# Mutating a nanobody against a Rhodobacterales lipoprotein

Target, a lipoprotein from Rhodobacterales: MILRIALACTLVATPLMATEWRLKEGDRPLNSSELEALAGRTLTFYDDGRSTYSAGGSFSYTYSPANGGGTAFGTYHIAEDGSICTRFRNGLGRCDLYVLNGTRMLLITETGERYPVRPE

Starting nanobody, numbered sequentially: EVQLQESGGGLVQAGGSLRLSCAASGSNSDIFGFGWYRQAPGKQREVVAVINSKGKAKYVDSVKGRFTISRDNAKNTVYLQMNSLKPEDTAVYYCNVKGKGPWGYKEWGKGTLVTVSS

This is the structural model for those sequences.
């Protein structure tokens, strides 16, 4: 049993229940092929931070100078609900949902914060 | 450069309360908000609550109604009032600043330990 709280070592999905993503009108979660296509891409956010997704599940985030600079490394995977779950080496981790709203891509957090990706 | 210092943790019985504080020092021109995070032993560091520059707060479901995030802009300080504490709230609690990007500020503080005994 794997999402809880009182688990027995088969940790794949568990009850604290699935995340309810806080979508707005027009949001469409990326489909499976769009999620797989993140591999090889660098996405730039409006603070100039950059998420880089690599084949094989490697992830990095480069902070803008205003946010301390430098690059943090970790891994990612595509979860069953279509979210991207990231784990950094320092223990920071979470799942986020990418959506398209029209032509604009956004990252949505579990608390409903929205971060637009700069167009390429 | 921003430096973060968390305080106010301690040992408390289930049902009790604690108030955490986080002081942010250094350049504040790009701070649009704050977040509180926690890391229990053997688990990932996870978001607990966030507050934007206008004071709008959002919470993960497991703490809604029990925890309140607030901020004092004059002191560049964010608070987490934790009521009705449960043993599963035991963790090291961290704060961080929020800008326009999804991962906050790179440098973290040492955190403050909260232990909730049954």
């Amino acid at each position: 049993m794997i999402l809880r709280i009182a688990l027995a070592c088969t940790l794949v999905a568990t009850p604290l229940m699935a995340t309810e993503w806080r979508l707005k009108e027009g949001d469409r979660p990326l489909n499976s092929s769009e999620l797989e296509a993140l591999a090889g891409r660098t996405l730039t956010f409006y603070d100039d931070g950059r998420s880089t997704y690599s084949a094989g599940g490697s992830f990095s985030y480069t902070y803008s100078p205003a946010n301390g600079g430098g690059t943090a490394f970790g891994t990612y995977h595509i979860a069953e609900d279509g979210s991207i779950c990231t784990r950094f080496r320092n223990g920071l981790g979470r799942c986020d949902l990418y959506v398209l709203n029209g032509t604009r891509m956004l990252l949505i957090t579990e608390t409903g914060e929205r971060y637009p990706v700069r167009p390429e | 450069e921003v430096q973060l210092q968390e305080s106010g943790g301690g040992l408390v019985q289930a049902g009790g309360s604690l108030r955490l504080s986080c002081a942010a020092s250094g350049s504040n021109s790009d701070i649009f908000g704050f977040g509180w995070y926690r890391q229990a032993p053997g688990k990932q560091r996870e978001v607990v609550a966030v507050i934007n520059s206008k004071g709008k707060a959002k919470y993960v479901d497991s703490v809604k109604g029990r925890f309140t995030i607030s901020r004092d802009n004059a002191k560049n300080t964010v608070y987490l009032q934790m009521n009705s504490l449960k043993p599963e709230d035991t963790a090291v609690y961290y704060c961080n600043v929020k800008g326009k990007g999804p991962w906050g500020y790179k440098e973290w503080g040492k955190g403050t330990l909260v232990t909730v005994s049954s």

All structures and binding outcomes here were predicted by computation, and none came from an assay.

## 1. V50H+K100Y

In the starting design, the first parent, CDR2 residue Val50 lay against target Glu113, and CDR3 residue Lys100 against target Asp47. With V50H+K100Y in place, the binder was predicted to underperform the parent. No reliable pose emerged, but losing a positive charge beside an aspartate may have contributed.

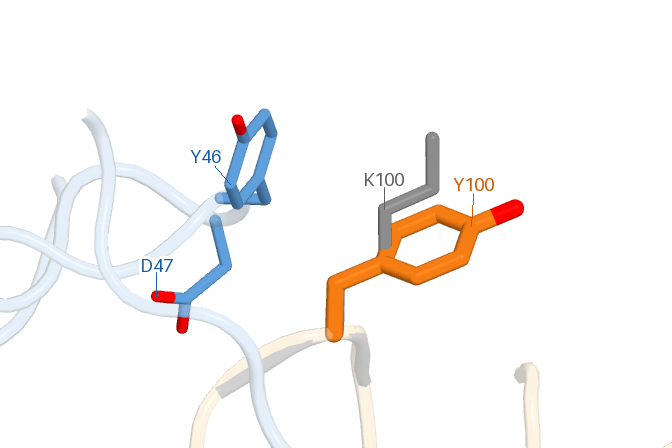
K100Y near target Tyr46 and Asp47, with the old side chain gray, the new one orange and target residues blue. Only one of the repeated predictions is pictured each time, with dashes for its possible hydrogen bonds; only those that persist from model to model count as bonds in the text.

## 2. K98Y+G99P

Binder Lys98 hydrogen-bonded to target Tyr115, which binder Gly99 only grazed. Of the parent and this variant, the better predicted binder was the parent. The variant's placement was uncertain; possibly the lysine's bond was missed, or proline restricted the loop's backbone.

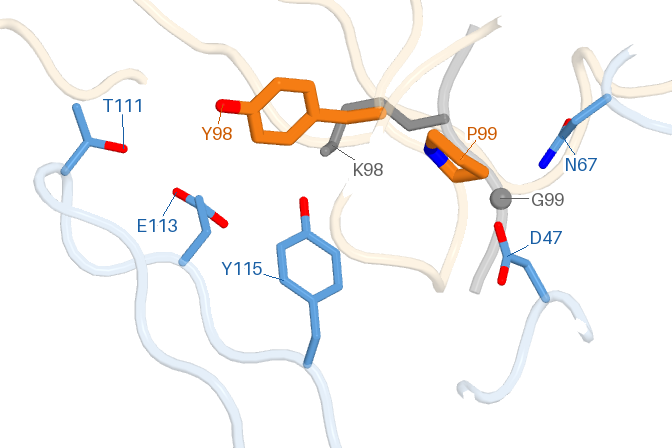
K98Y+G99P near target Asp47, Glu113 and Tyr115.

## 3. N28V+W103F

Binder Asn28, in CDR1, made no lasting contact, while Trp103, in CDR3, sat among target Tyr61, Tyr63, Thr86, Phe88, Leu92 and Arg94. Put simply, N28V+W103F made the modelled binder stick far more tightly, and it became the parent.

Phe103 kept those partners except Thr86. Binder Pro102 traded target Tyr61 for Leu107, and binder Gly101 lost its backbone bond to target Asp47. Since Val28 also lacked steady contacts, the likelier explanation was that a smaller ring fitted this aromatic pocket better, though neither mutation was tried alone.

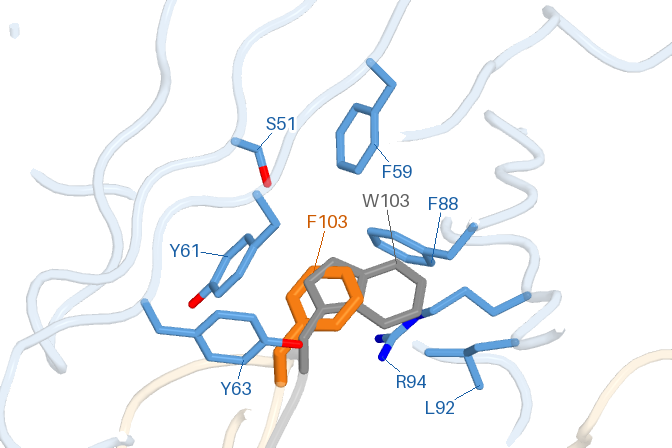
W103F among target Tyr61, Tyr63, Phe88, Leu92 and Arg94.

## 4. F103M+Y105I

Binder Phe103 occupied that pocket, and Tyr105 rested on target loop residues Asn67 and Gly68. Introducing F103M+Y105I brought a steep decline in predicted binding.

Met103 touched target Phe59, Tyr61, Thr86 and Arg94, and both new residues made backbone hydrogen bonds to target Tyr63. However, the binder shifted, and its framework Arg45 lost a backbone bond to target Gly91. The flat rings may have held the loop in register.

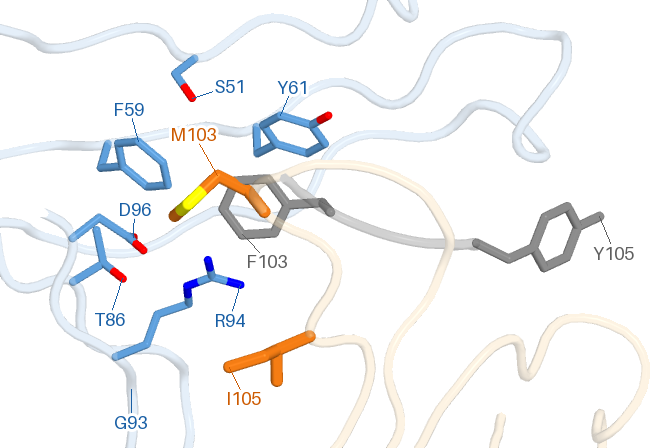
F103M+Y105I near target Phe59, Tyr61, Thr86 and Arg94.

## 5. Y105R+K106Q

Binder Tyr105 lay on target Asn67 and Gly68; binder Lys106 touched target Tyr63 and Gly68 and paired backbones with Asn67. The computed verdict on Y105R+K106Q was that it strongly destabilized binding.

Arg105 met target Tyr63 and bonded to the backbone of Asn67 and Gly69, while Gln106 merely brushed target Leu92. Binder Arg45 lost its backbone bonds to target Gly91 and Gly93, suggesting that the new loop contacts came at the framework's expense.

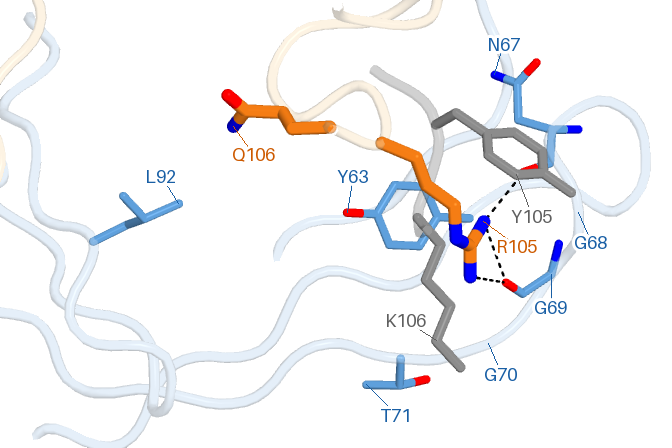
Y105R+K106Q near target Tyr63, Asn67, Gly69 and Leu92.

## 6. K98Y+P102Q

In this parent, Lys98 formed a salt bridge with target Glu113. Binder Pro102 nestled against target Phe45, Leu107 and Tyr115, its backbone bonded to Arg94. In silico, the variant's affinity fell far below the parent's. No dependable pose was found, but removing a charge pair and putting an amide on a hydrophobic patch were both plausible costs.

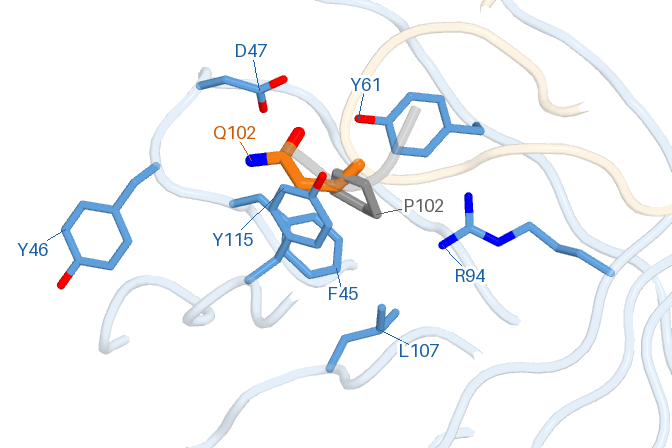
P102Q near target Phe45, Arg94, Leu107 and Tyr115.

## 7. Y105M+K106V

Binder Tyr105 and Lys106 held the target loop at Asn67 and Gly68. With Y105M+K106V in place, the binder was predicted to fall well short of the parent. Its position was unresolved, though two nonpolar side chains may have suited this polar loop poorly.

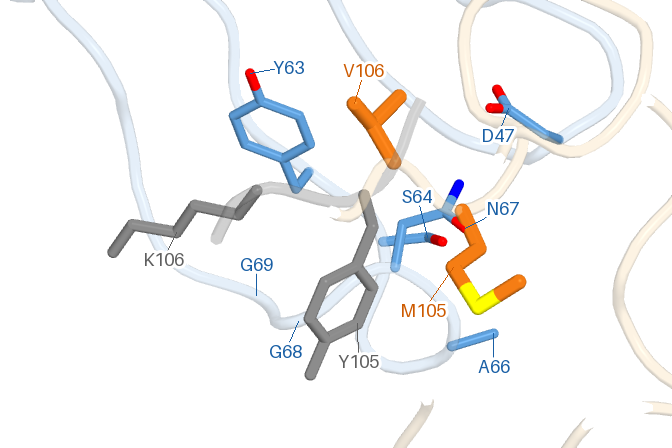
Y105M+K106V laid onto the parent's pose, near target Tyr63, Asn67 and Gly68.

## 8. K58Q+P102A

Binder Lys58, in CDR2, touched target Thr111 and bonded to the Gly112 backbone; binder Pro102 covered target Phe45, Leu107 and Tyr115. Between parent and variant, the prediction favored the parent.

Gln58 preserved the lysine's contacts and added target Glu113. Ala102 kept target Tyr115 and the backbone bond to Arg94 but no longer reached Phe45 or Leu107, so reduced hydrophobic packing seemed the likelier cause.

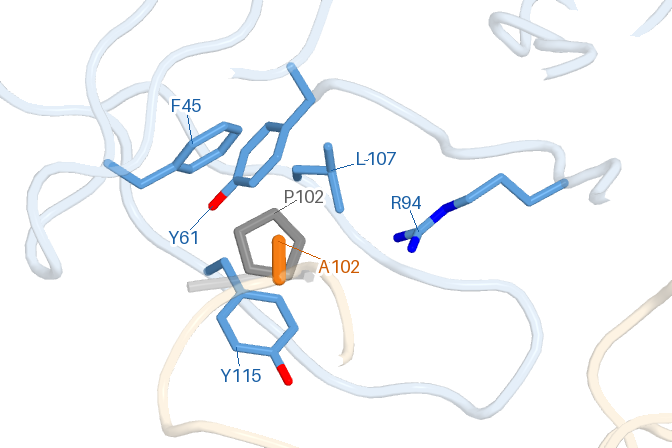
P102A near target Phe45, Arg94, Leu107 and Tyr115.

## 9. G99F+Y105K

Binder Gly99 skimmed target Tyr115, and binder Tyr105 leaned on target Asn67 and Gly68. In short, G99F+Y105K made the modelled binder hold much less tightly. Without a trustworthy pose, crowding at the former glycine and loss of the tyrosine ring remained guesses.

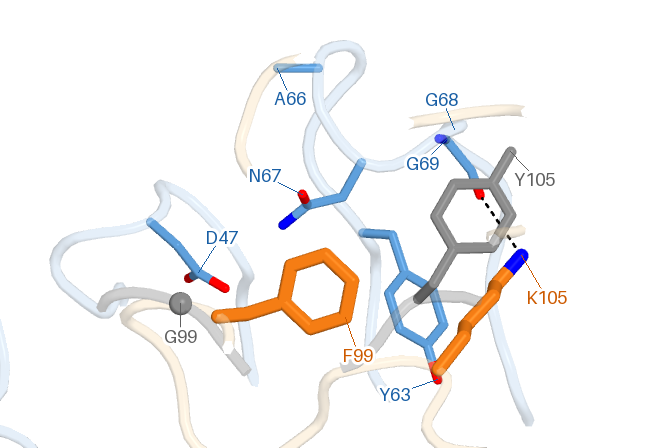
G99F+Y105K near target Asp47, Tyr63, Asn67 and Gly68.

## 10. Y59N+G104D

Binder Tyr59, in CDR2, bonded through its backbone to target Arg22, and binder Gly104 lightly touched target Tyr63 and Asn67. Introducing Y59N+G104D gave an improvement in predicted binding, and this variant became the parent.

Asn59 kept the backbone bond, while Asp104 sat near target Asp47, normally an unfavorable pairing. These contacts did not explain the gain. It may have arisen elsewhere, as binder Tyr37, Val50 and Val60 picked up target Leu92, Thr111 and Glu110, respectively, although binder Lys100 and Pro102 gave up some packing.

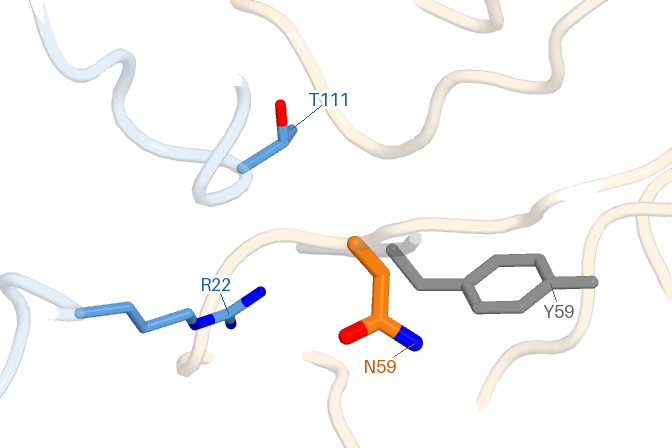
Y59N near target Arg22 and Thr111.

## 11. F103N+Y105V

In the new parent, Phe103 contacted target Phe59, Tyr61, Phe88, Arg94 and Leu107, with a backbone bond to Tyr63. Binder Tyr105 now lay on target Leu92 and hydrogen-bonded to Arg94. The predicted verdict on F103N+Y105V was severe destabilization of binding. No clear pose resulted; a small polar asparagine was probably a poor filling for a largely hydrophobic pocket, and valine lacked tyrosine's hydroxyl.

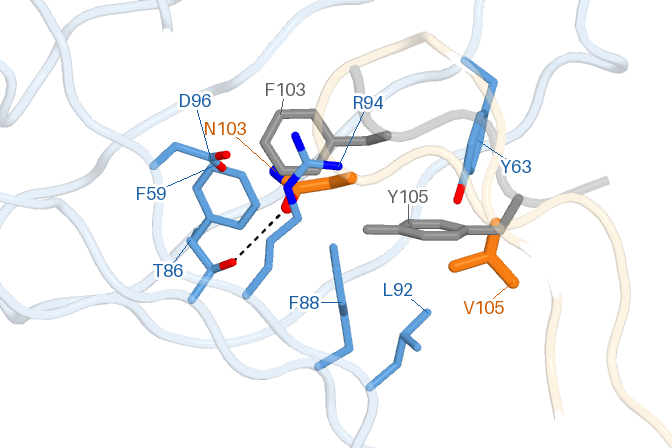
F103N+Y105V near target Phe59, Phe88, Leu92 and Arg94.

## 12. V50L+F103L

Binder Val50 touched target Thr111 and Glu113, while binder Phe103 filled the aromatic pocket. The variant's computed affinity declined sharply relative to the parent.

Leu50 retained only target Thr111. Leu103 kept target Tyr61, Phe88 and Arg94 but lost Phe59, Leu107 and the bond to Tyr63. Hydrophobicity alone seemed insufficient here, though either mutation could have contributed.

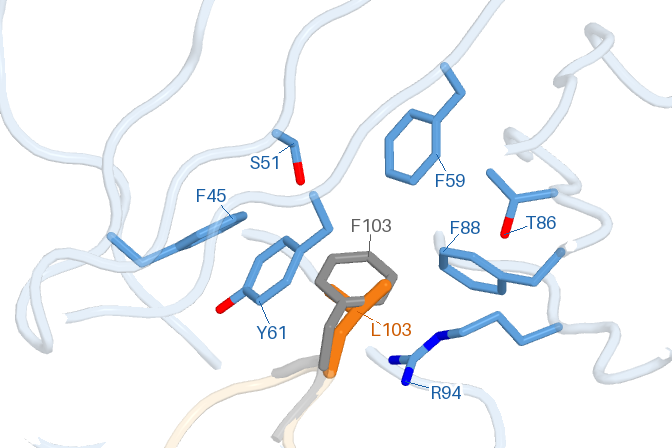
F103L among target Phe59, Tyr61, Phe88 and Arg94.

## 13. N59I+F103P

The backbones of binder Asn59 and pocket-filling Phe103 bonded to target Arg22 and Tyr63, respectively. Carrying N59I+F103P, the binder was expected to trail the parent by a wide margin. It could not be placed reliably. Proline has neither an aromatic ring nor a backbone NH, so it may have compromised both packing and hydrogen bonding.

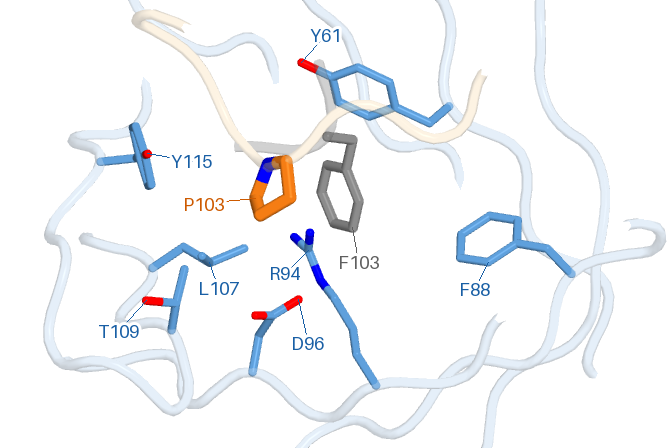
F103P near target Tyr61, Phe88, Arg94 and Leu107.

## 14. P102Y+F103I

Binder Pro102 sat on target Phe45 and Tyr115, next to binder Phe103 in the pocket. Of the two designs, the better predicted binder was by far the parent.

Tyr102 reached further, adding target Tyr61, Asp96, Leu107 and a hydrogen bond to Ser51, but lost the backbone bond to Arg94. Ile103 missed target Phe59 and Leu107, and the pose moved. The bulky tyrosine may have won its contacts by displacing the loop.

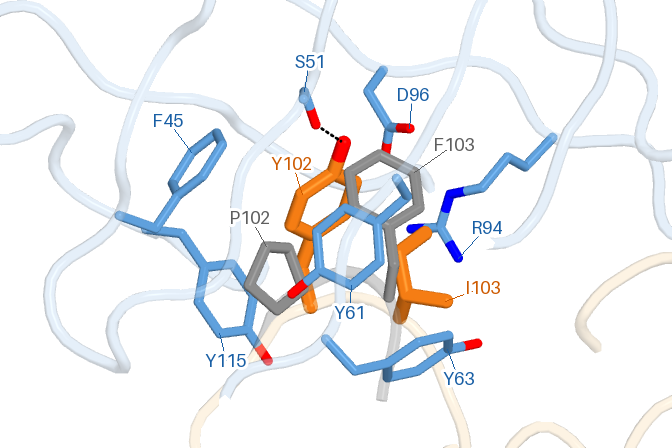
P102Y+F103I near target Phe45, Ser51, Tyr61, Arg94 and Asp96.

## 15. G101S+F103W

Binder Gly101 scarcely met target Asp47 and Tyr115, while binder Phe103 reached target Phe59 and Leu107 within the pocket. Simply put, G101S+F103W greatly loosened predicted binding.

Ser101 hydrogen-bonded to target Asp47, Tyr61 and Tyr115. Trp103 gained target Thr86 and Leu92 but lost Leu107 and the Tyr63 bond, and the binder's framework lost contacts at Tyr37, Arg45 and Val60. As in variant 3, the design with phenylalanine fared better, hinting that tryptophan was too large to seat well.

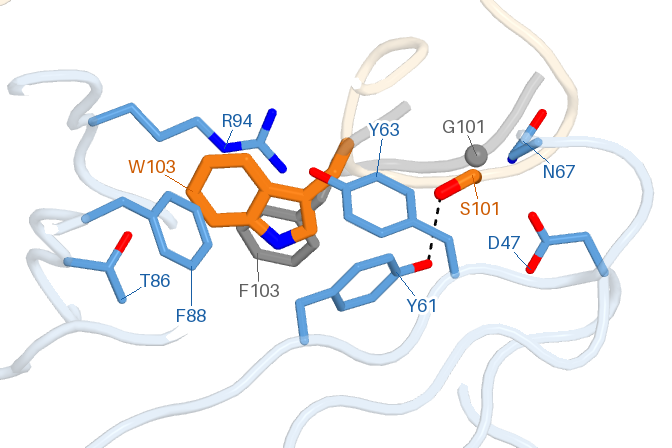
G101S+F103W near target Asp47, Tyr61, Thr86 and Phe88.

## 16. G101Y+P102F

Binder Gly101 lay at the edge of target Asp47 and Tyr115, and binder Pro102 pressed on target Phe45 and Tyr115. Introducing G101Y+P102F produced a large drop in computed binding. No convincing pose emerged; two large rings may have overfilled a space suited to compact residues.

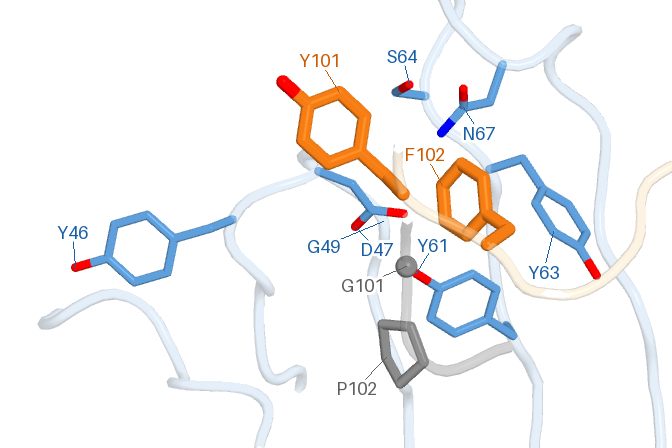
G101Y+P102F laid onto the parent's pose, near target Asp47, Tyr61 and Tyr63.

## 17. P102R+F103L

Binder Pro102 and Phe103 both contacted target Arg94 and nearby aromatic residues. The computation judged P102R+F103L heavily destabilizing for binding. The geometry stayed uncertain, but the new arginine might have repelled Arg94, and leucine had already packed less fully in variant 12.

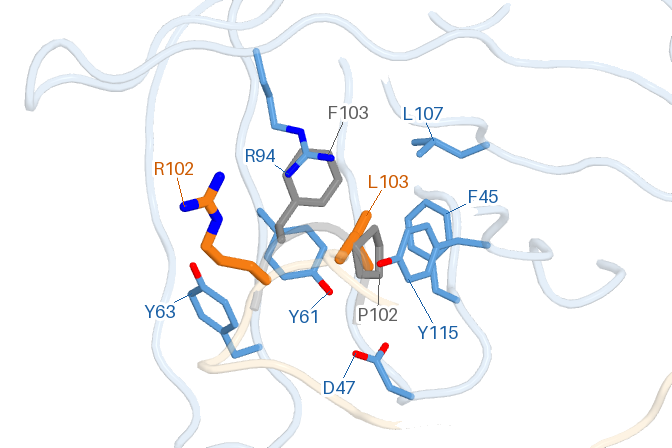
P102R+F103L near target Phe45, Tyr61, Arg94 and Tyr115.

## 18. G101L+P102R

Binder Gly101 made glancing contact with target Asp47 and Tyr115, and binder Pro102 bonded through its backbone to target Arg94. In silico, this variant's affinity dropped far beneath the parent's. It had no settled pose, perhaps because glycine and proline had supported a bend that other residues adopt less readily.

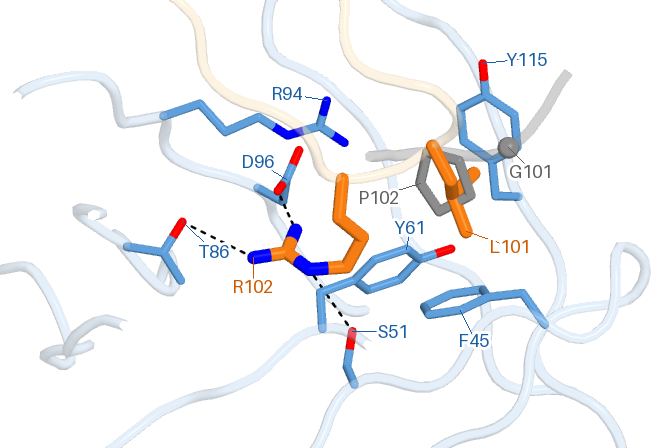
G101L+P102R near target Phe45, Arg94 and Tyr115.

## 19. K58Y+F103T

Binder Lys58 lay along target Thr111 and Glu113 and bonded to the Gly112 backbone, while binder Phe103 occupied the pocket. With K58Y+F103T in place, the binder was predicted to do much worse than the parent. Its contacts could not be assigned, but threonine was probably too small for the pocket, and tyrosine removed a positive charge near target Glu113.

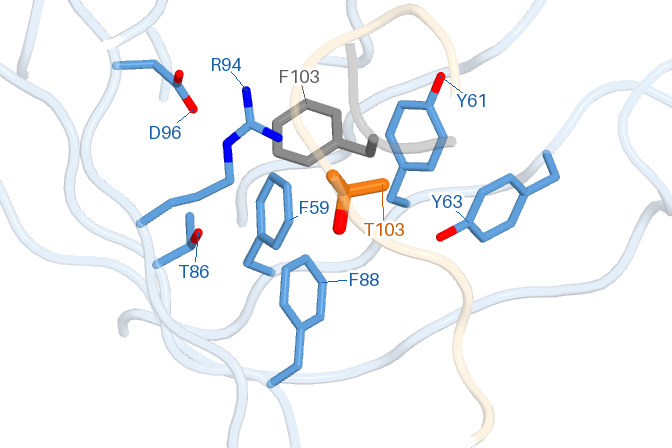
F103T among target Phe59, Tyr61, Phe88 and Arg94.

## The final design and what the target favored

The best design was variant 10, carrying N28V+Y59N+W103F+G104D. It had a confidently modelled interface and was predicted to bind far better than the starting nanobody.

Final sequence: EVQLQESGGGLVQAGGSLRLSCAASGSVSDIFGFGWYRQAPGKQREVVAVINSKGKAKNVDSVKGRFTISRDNAKNTVYLQMNSLKPEDTAVYYCNVKGKGPFDYKEWGKGTLVTVSS

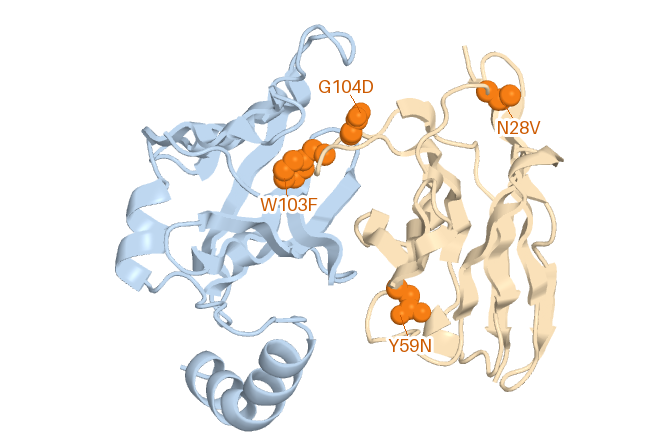
The final complex, with the target pale blue, the binder pale orange and side chains that differ from the start as orange spheres.

Because mutations came in pairs, preferences at single positions remained inferences. The predictions favored a CDR3 with Phe103 in the pocket formed by target Phe59, Tyr61, Phe88, Arg94 and Leu107, and compact Pro102 against target Phe45 and Tyr115. They also favored keeping aromatic Tyr105 by target Leu92 and Arg94, Lys106 by target Asn67, and positive Lys98 by target Glu113.

Outside that loop, the preferred design held binder Val50 and Lys58 against target Thr111 and Glu113, and paired the backbone of binder Arg45 with target Gly91 and Gly93. Its Val28, Asn59 and Asp104 came without a clear contact-based benefit.

The predictions argued against aliphatic, polar or oversized residues at binder position 103, against replacing its Pro102 or Tyr105, and against enlarging its Gly99 or Gly101. New CDR3 contacts did not pay off in the variants that also weakened the framework's backbone pairing with the target.